The target is phosphoadenosine 5'-phosphosulfate reductase from Actinomycetota.

Target sequence: MADAVLPALVADQLPDVDVLFLETGYHFPETHDTRREVAENLRVNIVDVLPEQTIAQQEVARGKDLFARNPAQYCQLRKMDPLKKALSGYEVWFTGVRRDEAPTRTNTPLVTWDEAHGLVKVNPMAAWSLDALVSYTEEHIIPVNPLMSRGFLSIGCVPCTRPVAVGEDPRAGHWAGFDKTECGIHI

Starting minibinder sequence: MEVIIIKSFREYLFEYFPDEDDDDDEEDIKILLLKFLLKLFEKMPDIDKEDYKQVKEFVKEMIKRFKKR

Modelled complex:
Amino acid sequence: MADAVLPALVADQLPDVDVLFLETGYHFPETHDTRREVAENLRVNIVDVLPEQTIAQQEVARGKDLFARNPAQYCQLRKMDPLKKALSGYEVWFTGVRRDEAPTRTNTPLVTWDEAHGLVKVNPMAAWSLDALVSYTEEHIIPVNPLMSRGFLSIGCVPCTRPVAVGEDPRAGHWAGFDKTECGIHI
Amino acid sequence: MEVIIIKSFREYLFEYFPDEDDDDDEEDIKILLLKFLLKLFEKMPDIDKEDYKQVKEFVKEMIKRFKKR
């Protein structure tokens, strides 16, 4: 649901902003469809952020199914390292983090200094409820990843995502079958 | 997936603050960014008083930090 709301919210105030898309190589096809709809319908510039290695190169270096064998290293190589490199040319970044997404996010500030990346981090949706997110999506006709209507409440990469059962933590569908609830991008 | 948006604000900040000195001091640009954020959150509906206070304190602390170096 929230993948396209953040770009729309920010672009309403700052047209032609860069939107970084972390291309892990493991996204659902529906996520690529949503990326394309965002590029076509919003005044944003999507910038694909690629890991240093292709999936094939990574498998040669570290073996198959790294996401299962070492999720922390998978996240570091496919997400955190590419993000850190991409952020070096910018002065502020916005994220779609909301306090009600997880117990670890309850105290998320609207704005903070991101020590890990050395820039200002803005969480404009931190206080938003799910209802506010849905209302904004409907009012502004925001592209929605169709997996959301099939029980996917937190959509990550293919190996990490499952539908969330009724009454389950919305983030439970992200990192299903792993011992981690976060990959470290928003520490 | 959480969508990450990153922006170089230099050109936009001069649009928002046209009367500010546009000399290329990077410290001045960072201060303008912080003032822009304060104005942005003033315009947001549904921001409560505690959150806005947090934004104001952050802006004050960062301006002080940037001027100190």

Every structure here is computed, and every verdict on binding is inferred from those structures rather than measured.

## Design 1: F9Y, L40V, V55Y

Together, F9Y, L40V and V55Y are predicted to be neutral, so the starting design remains the incumbent. In the binder's first helix, Phe9 lies against target Leu14, Val92 and Phe94, whereas the more polar Tyr9 meets Glu91. Val40 only grazes target Gln13, and Tyr55 keeps target Val111 but loses Leu110. New contacts from binder residues 43 to 45 may offset these losses.

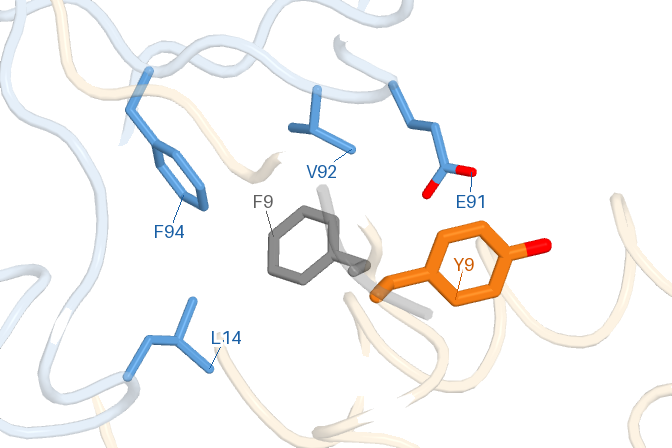
F9Y near target Leu14, Glu91, Val92 and Phe94, with the old side chain in gray, the new one in orange and target residues in blue. Throughout, dashed lines are the polar contacts of just the one model drawn; the discussion ignores those that don't recur across predictions.

## Design 2: K7I, Y12F, F58L

The combination of K7I, Y12F and F58L is predicted to be strongly deleterious, and yields no reliable pose. In the incumbent, Lys7 touches target Val17, Tyr12 hydrogen-bonds to the backbone of target Pro15 and Asp16, and Phe58 covers target Val111, Thr112, Trp113 and Val120. Removing a hydroxyl or an aromatic ring could each be costly, but the effects cannot be separated.

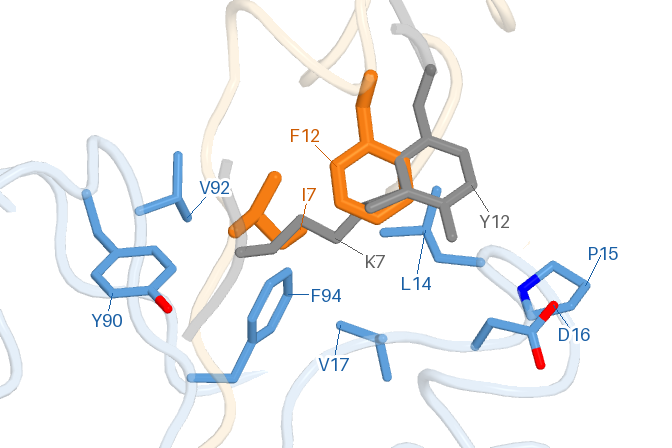
K7I and Y12F near target Leu14, Pro15, Asp16, Val17 and Val92.

## Design 3: Q54E

Q54E is predicted to be deleterious. Gln54, in the binder's third helix, hydrogen-bonds to the backbone of target Val111, while Glu54 merely brushes Pro109 and Val111. A carboxylate cannot donate a hydrogen bond as an amide does, which may explain the loss.

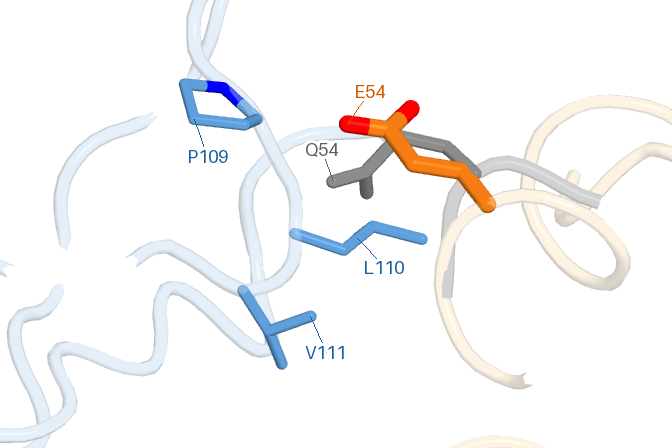
Q54E beside target Pro109, Leu110 and Val111.

## Design 4: Q54L

For Q54L, the prediction is deleterious. Leucine cannot make the side-chain hydrogen bond to target Val111, and it finds no lasting contact in exchange. Both replacements suggest that this pose benefits from the glutamine amide.

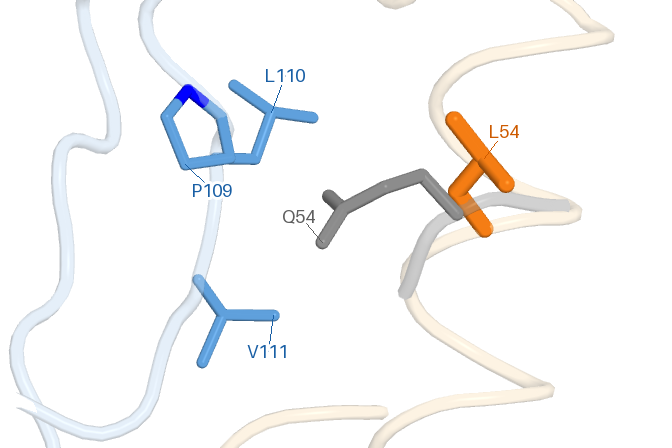
Q54L beside target Pro109, Leu110 and Val111.

## Design 5: K43N

K43N is predicted to be neutral and is not retained. Neither lysine nor asparagine at this binder loop position stays in contact with the target. Elsewhere, binder Tyr12 loses its hydrogen bond to target Asp16 at no evident cost.

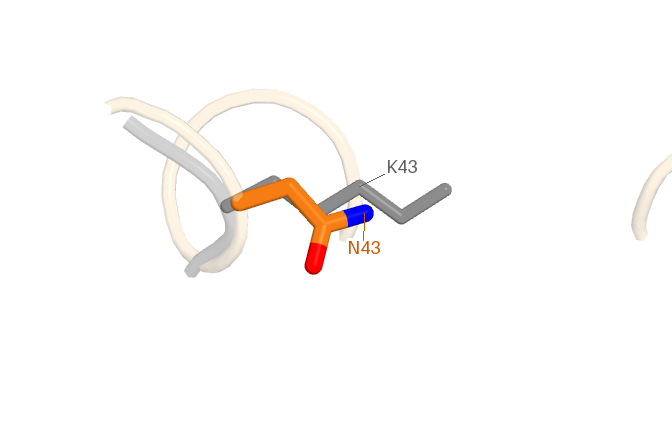
K43N, with no target residue close enough to be drawn.

## Design 6: L34V, Q54I, F58V

Combining L34V, Q54I and F58V is predicted to be strongly deleterious, with no dependable pose. Leu34 has no regular target contact, but the other mutations remove the amide that bonds to target Val111 and the ring that reaches Trp113 and Val120. All three new residues are also beta-branched, which helices tend to disfavor. Either effect could contribute.

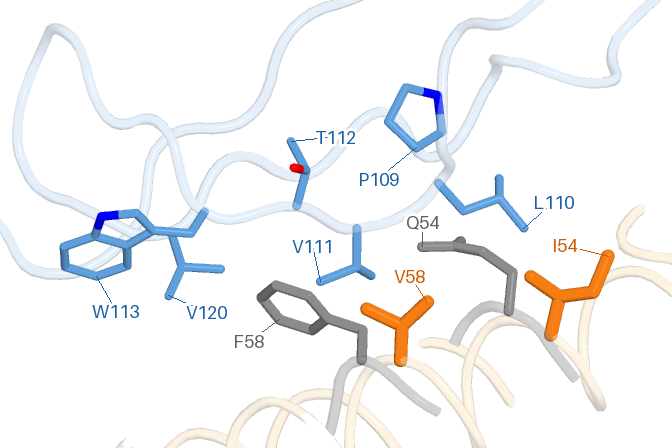
Q54I and F58V near target Leu110, Val111, Thr112, Trp113 and Val120.

## Design 7: I5F, Y16L, D51E

I5F, Y16L and D51E are jointly predicted to be deleterious, and the binder's placement becomes uncertain. Ile5, on the binder's strand, fits among target Leu6, Pro7, Val10, Val19 and Phe94, where a ring may be too bulky. Lengthening Asp51 could disturb its salt bridge with target Arg99, while Tyr16 has only marginal contacts to lose. Without a trustworthy pose, these remain conjectures.

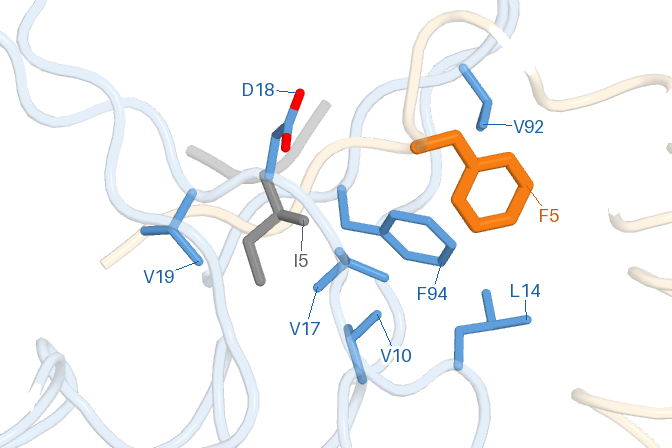
I5F laid onto the incumbent's pose, near target Val10, Val17, Val19 and Phe94.

## Design 8: E2S, I4V, I5A

The set E2S, I4V and I5A is predicted to be beneficial, and this design becomes the incumbent. The pose shifts, with the binder's strand slipping by about one residue. Val4 takes over the site of Ile5 against target Leu6, Pro7, Val10 and Phe94, including the backbone hydrogen bond to Phe94. Ala5 now pairs with the backbone of target Asp18 and touches Leu20, Tyr90 and Trp93.

Ser2 gives up the hydrogen bond from Glu2 to target His186, while binder Met1 gains a backbone bond to target Leu22. Smaller side chains may let the strand settle into this register, although no single mutation can be credited.

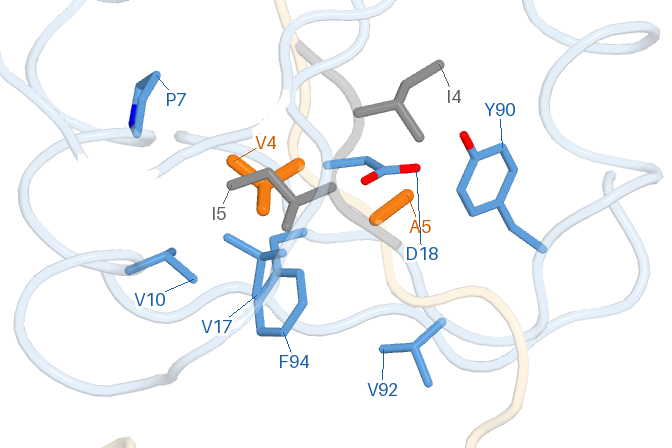
I4V and I5A, with the old binder laid onto the new pose, near target Pro7, Val10, Asp18, Tyr90 and Phe94.

## Design 9: F36M

A deleterious effect is predicted for F36M. Phe36, in the binder's second helix, contacts target Leu14 and Phe94, but Met36 reaches only Leu14. Binder Phe9 also loses target Val120, and binder Tyr12 moves off target Pro15. The rigid ring may help position its neighbors in a way that flexible methionine cannot.

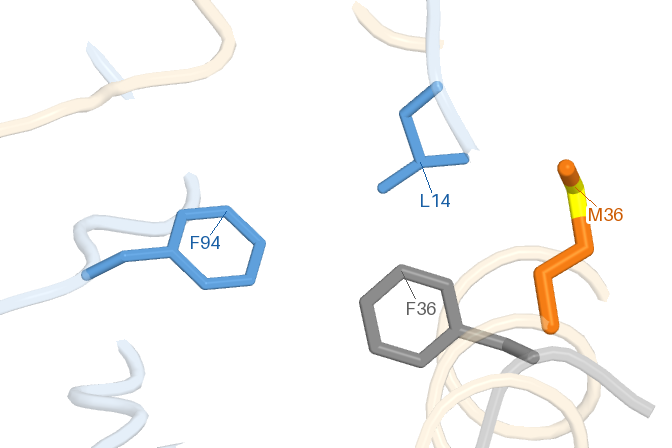
F36M beside target Leu14 and Phe94.

## Design 10: M1Q, F9L, P45M

Introduced together, M1Q, F9L and P45M are predicted to be deleterious. Gln1 preserves the backbone bond to target Leu22 but trades packing on Leu22 and Ile185 for His27. Leu9 keeps target Val92 and loses Val120, and binder Ile6 comes away from target Val17 and Val92. The new contact between Met45 and target Trp128 apparently does not compensate.

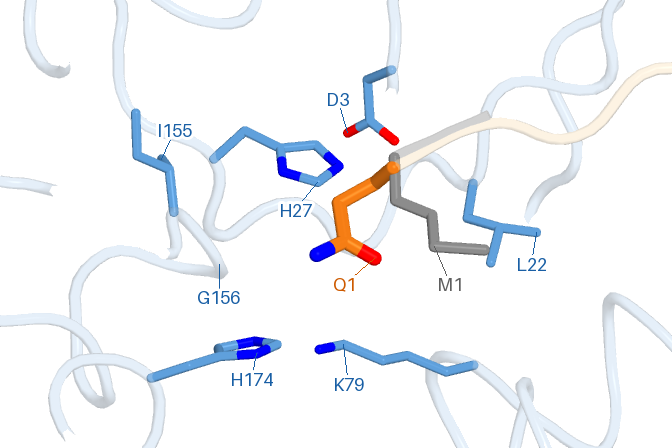
M1Q near target Asp3, Leu22 and His27.

## Design 11: K43N

In this background, K43N is predicted to be beneficial, and it is carried into the new incumbent. Lys43 skims target Asp12 and Gln13, and Asn43 just as lightly skims Leu9, Gln13 and Trp128. The contacts do not explain the gain. Binder Phe36 even loses target Phe94, so that contact seems dispensable. A mutation's effect can depend on its background, since this one was neutral before the pose shifted.

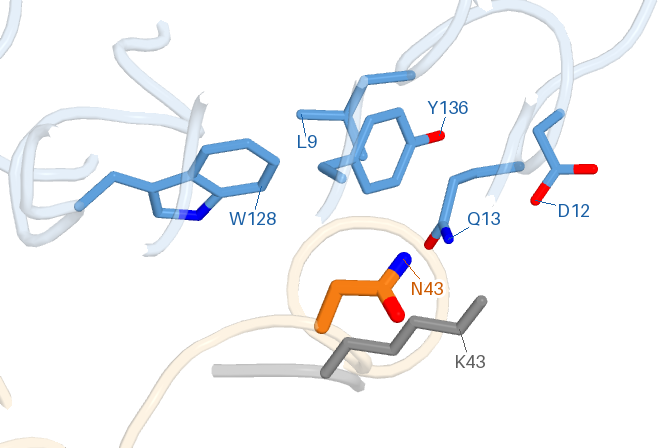
K43N near target Leu9, Asp12, Gln13 and Trp128.

## Design 12: V3F, E20P, M44T

V3F, E20P and M44T are predicted to be beneficial as a group, and all three pass into the incumbent. On the binder's strand, Val3 touches target Leu20 and Trp93. Phe3 keeps the backbone bond to Leu20 and spreads across Leu83, Trp93, Thr95, Ile185 and His186, suggesting a partly hydrophobic site with room for a ring.

Thr44 exchanges the packing of Met44 on target Leu110 and Ala127 for a hydrogen bond to the Pro124 backbone. Pro20 makes no steady target contact but could stiffen its loop. The share due to each mutation is unknown.

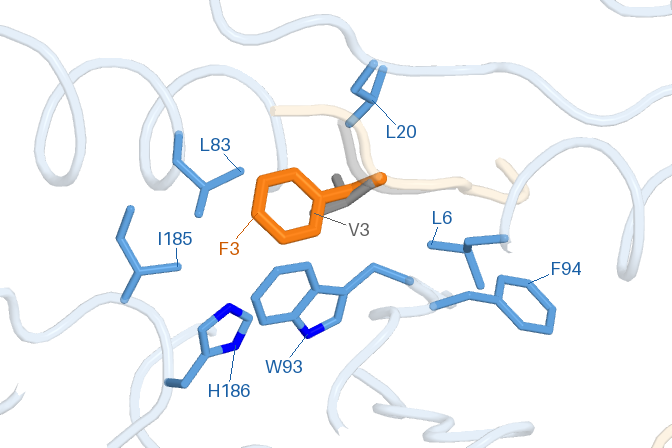
V3F among target Leu20, Leu83, Trp93, Ile185 and His186.

## Design 13: F9L

On its own, F9L is predicted to be strongly deleterious. Leu9 retains the backbone bond to target Glu91 and the contact with Val92, but falls short of Val120. The binder's strand suffers too, as Ala5 loses target Trp93 and Ile6 loses Val17 and Val92. An aromatic ring may support this whole region, consistent with the tolerance of tyrosine in design 1, albeit in the earlier pose.

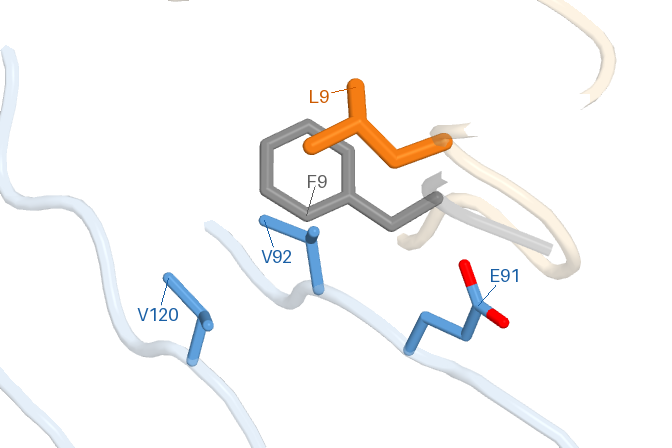
F9L beside target Glu91, Val92 and Val120.

## Design 14: F36M

Here F36M is predicted to be strongly deleterious. Both side chains touch target Leu14, so the direct contact explains little. As in design 9, binder Phe9 loses target Val120 and Tyr12 loses Pro15, and this time Ile6 also leaves target Val92. The repetition supports a role for Phe36 in holding other interface residues in place.

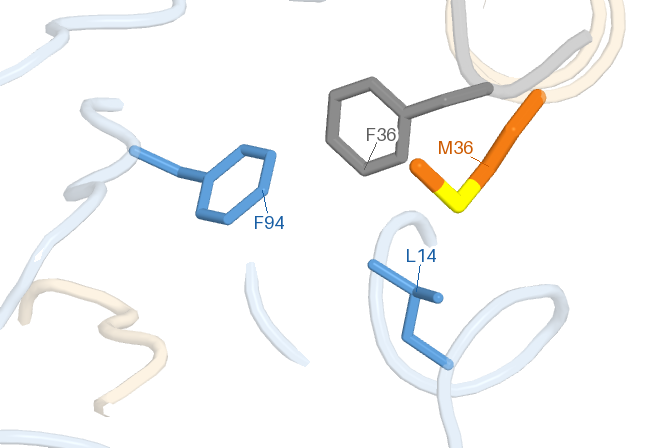
F36M near target Leu14 and Phe94.

## Design 15: K39S, P45M, Q54E

For K39S, P45M and Q54E together, the prediction is strongly deleterious. Locally, each appears to gain something. Ser39 hydrogen-bonds to target Gln13 where Lys39 rested against it, and Met45 reaches target Leu110 and Ala127. Glu54 bonds to the Leu110 backbone, which Gln54 only grazes in this pose. However, binder Ile6 loses target Val17 and Val92, and Lys7 loses its backbone bond to target Glu91. The contacts around the strand may matter more than these additions.

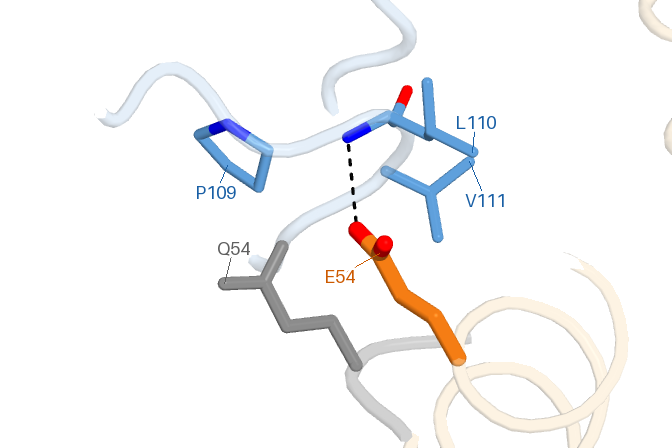
Q54E near target Pro109, Leu110 and Val111.

## Design 16: M1Q

M1Q alone is predicted to be neutral, leaving the incumbent unchanged. Gln1 loses the contact that Met1 makes with target Ile185 but keeps the backbone bond to Leu22, which needs no particular side chain. This hints that the other mutations account for the loss in design 10.

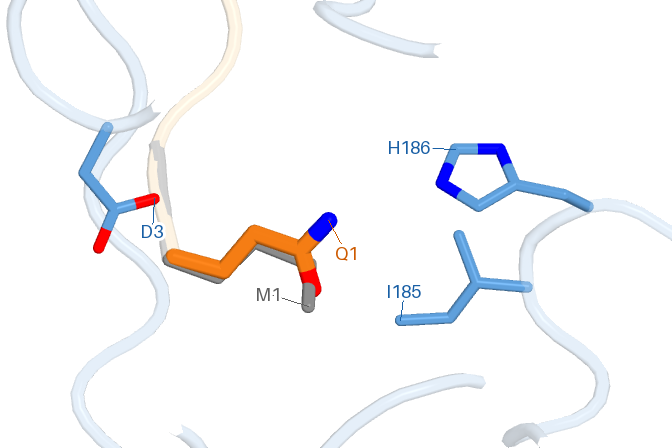
M1Q near target Asp3, Ile185 and His186.

## Design 17: K30S, K39S, K60D

The mutations K30S, K39S and K60D are predicted to be strongly deleterious in combination. Ser39 again hydrogen-bonds to target Gln13, while positions 30 and 60 have no sustained target contact before or after. As in design 15, binder Ile6 loses target Val17 and Val92, and Lys7 loses its bond to target Glu91. K39S is common to both designs but is never tested alone. Replacing these lysines also makes the binder more negative and may weaken its helices.

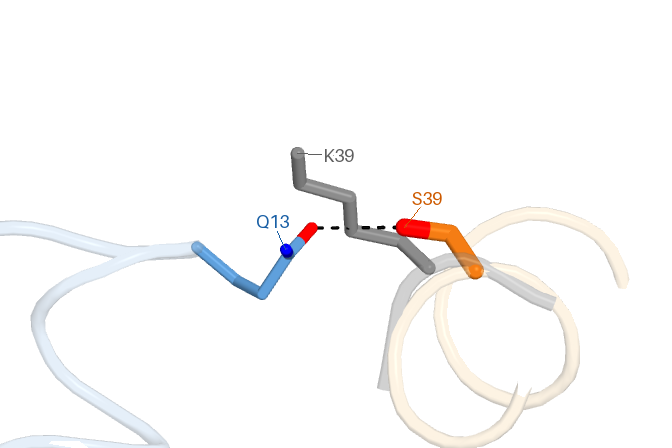
K39S beside target Gln13.

## The final design

Design 12 is the best overall. It carries E2S, V3F, I4V, I5A, E20P, K43N and M44T, has a confidently modelled interface, and is predicted to bind far better than the starting design.

Final sequence: MSFVAIKSFREYLFEYFPDPDDDDDEEDIKILLLKFLLKLFENTPDIDKEDYKQVKEFVKEMIKRFKKR

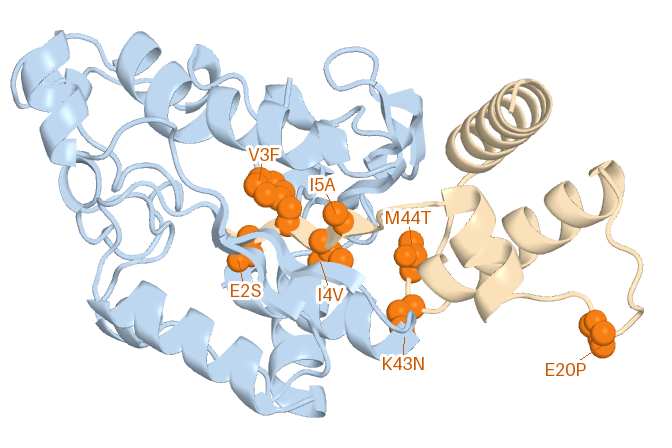
The final complex, with the target in pale blue, the binder in pale orange and side chains that differ from the start as orange spheres.

## What the target wants

The predictions favor a binder whose N-terminal segment makes backbone hydrogen bonds to target Asp18, Leu20 and Leu22 on one side and Glu91, Val92 and Phe94 on the other. The preferred strand has an aromatic ring at position 3, against target Leu83 and Trp93, followed by compact valine and alanine, although these choices were tested only in groups. Binder Ile6 should stay against target Val17 and Val92, and position 1 tolerates methionine or glutamine.

In the helices, the clearest predicted preferences are for aromatic rings at position 9, against target Val92 and Val120, and at position 36, against target Leu14. Less directly, the models support keeping binder Phe58 on target Val111 and Val120, Tyr12 on Pro15, and Asp51 paired with Arg99. They also favor Asn43 in the final pose, and the best design has Thr44 bonded to the target's Pro124 backbone.

The predictions argue against replacing the rings at 9 and 36 with leucine and methionine, respectively, and no design that replaces Gln54 or Lys39 fares well. New peripheral contacts are not expected to help when they come at the expense of the strand's pairing and hydrophobic packing.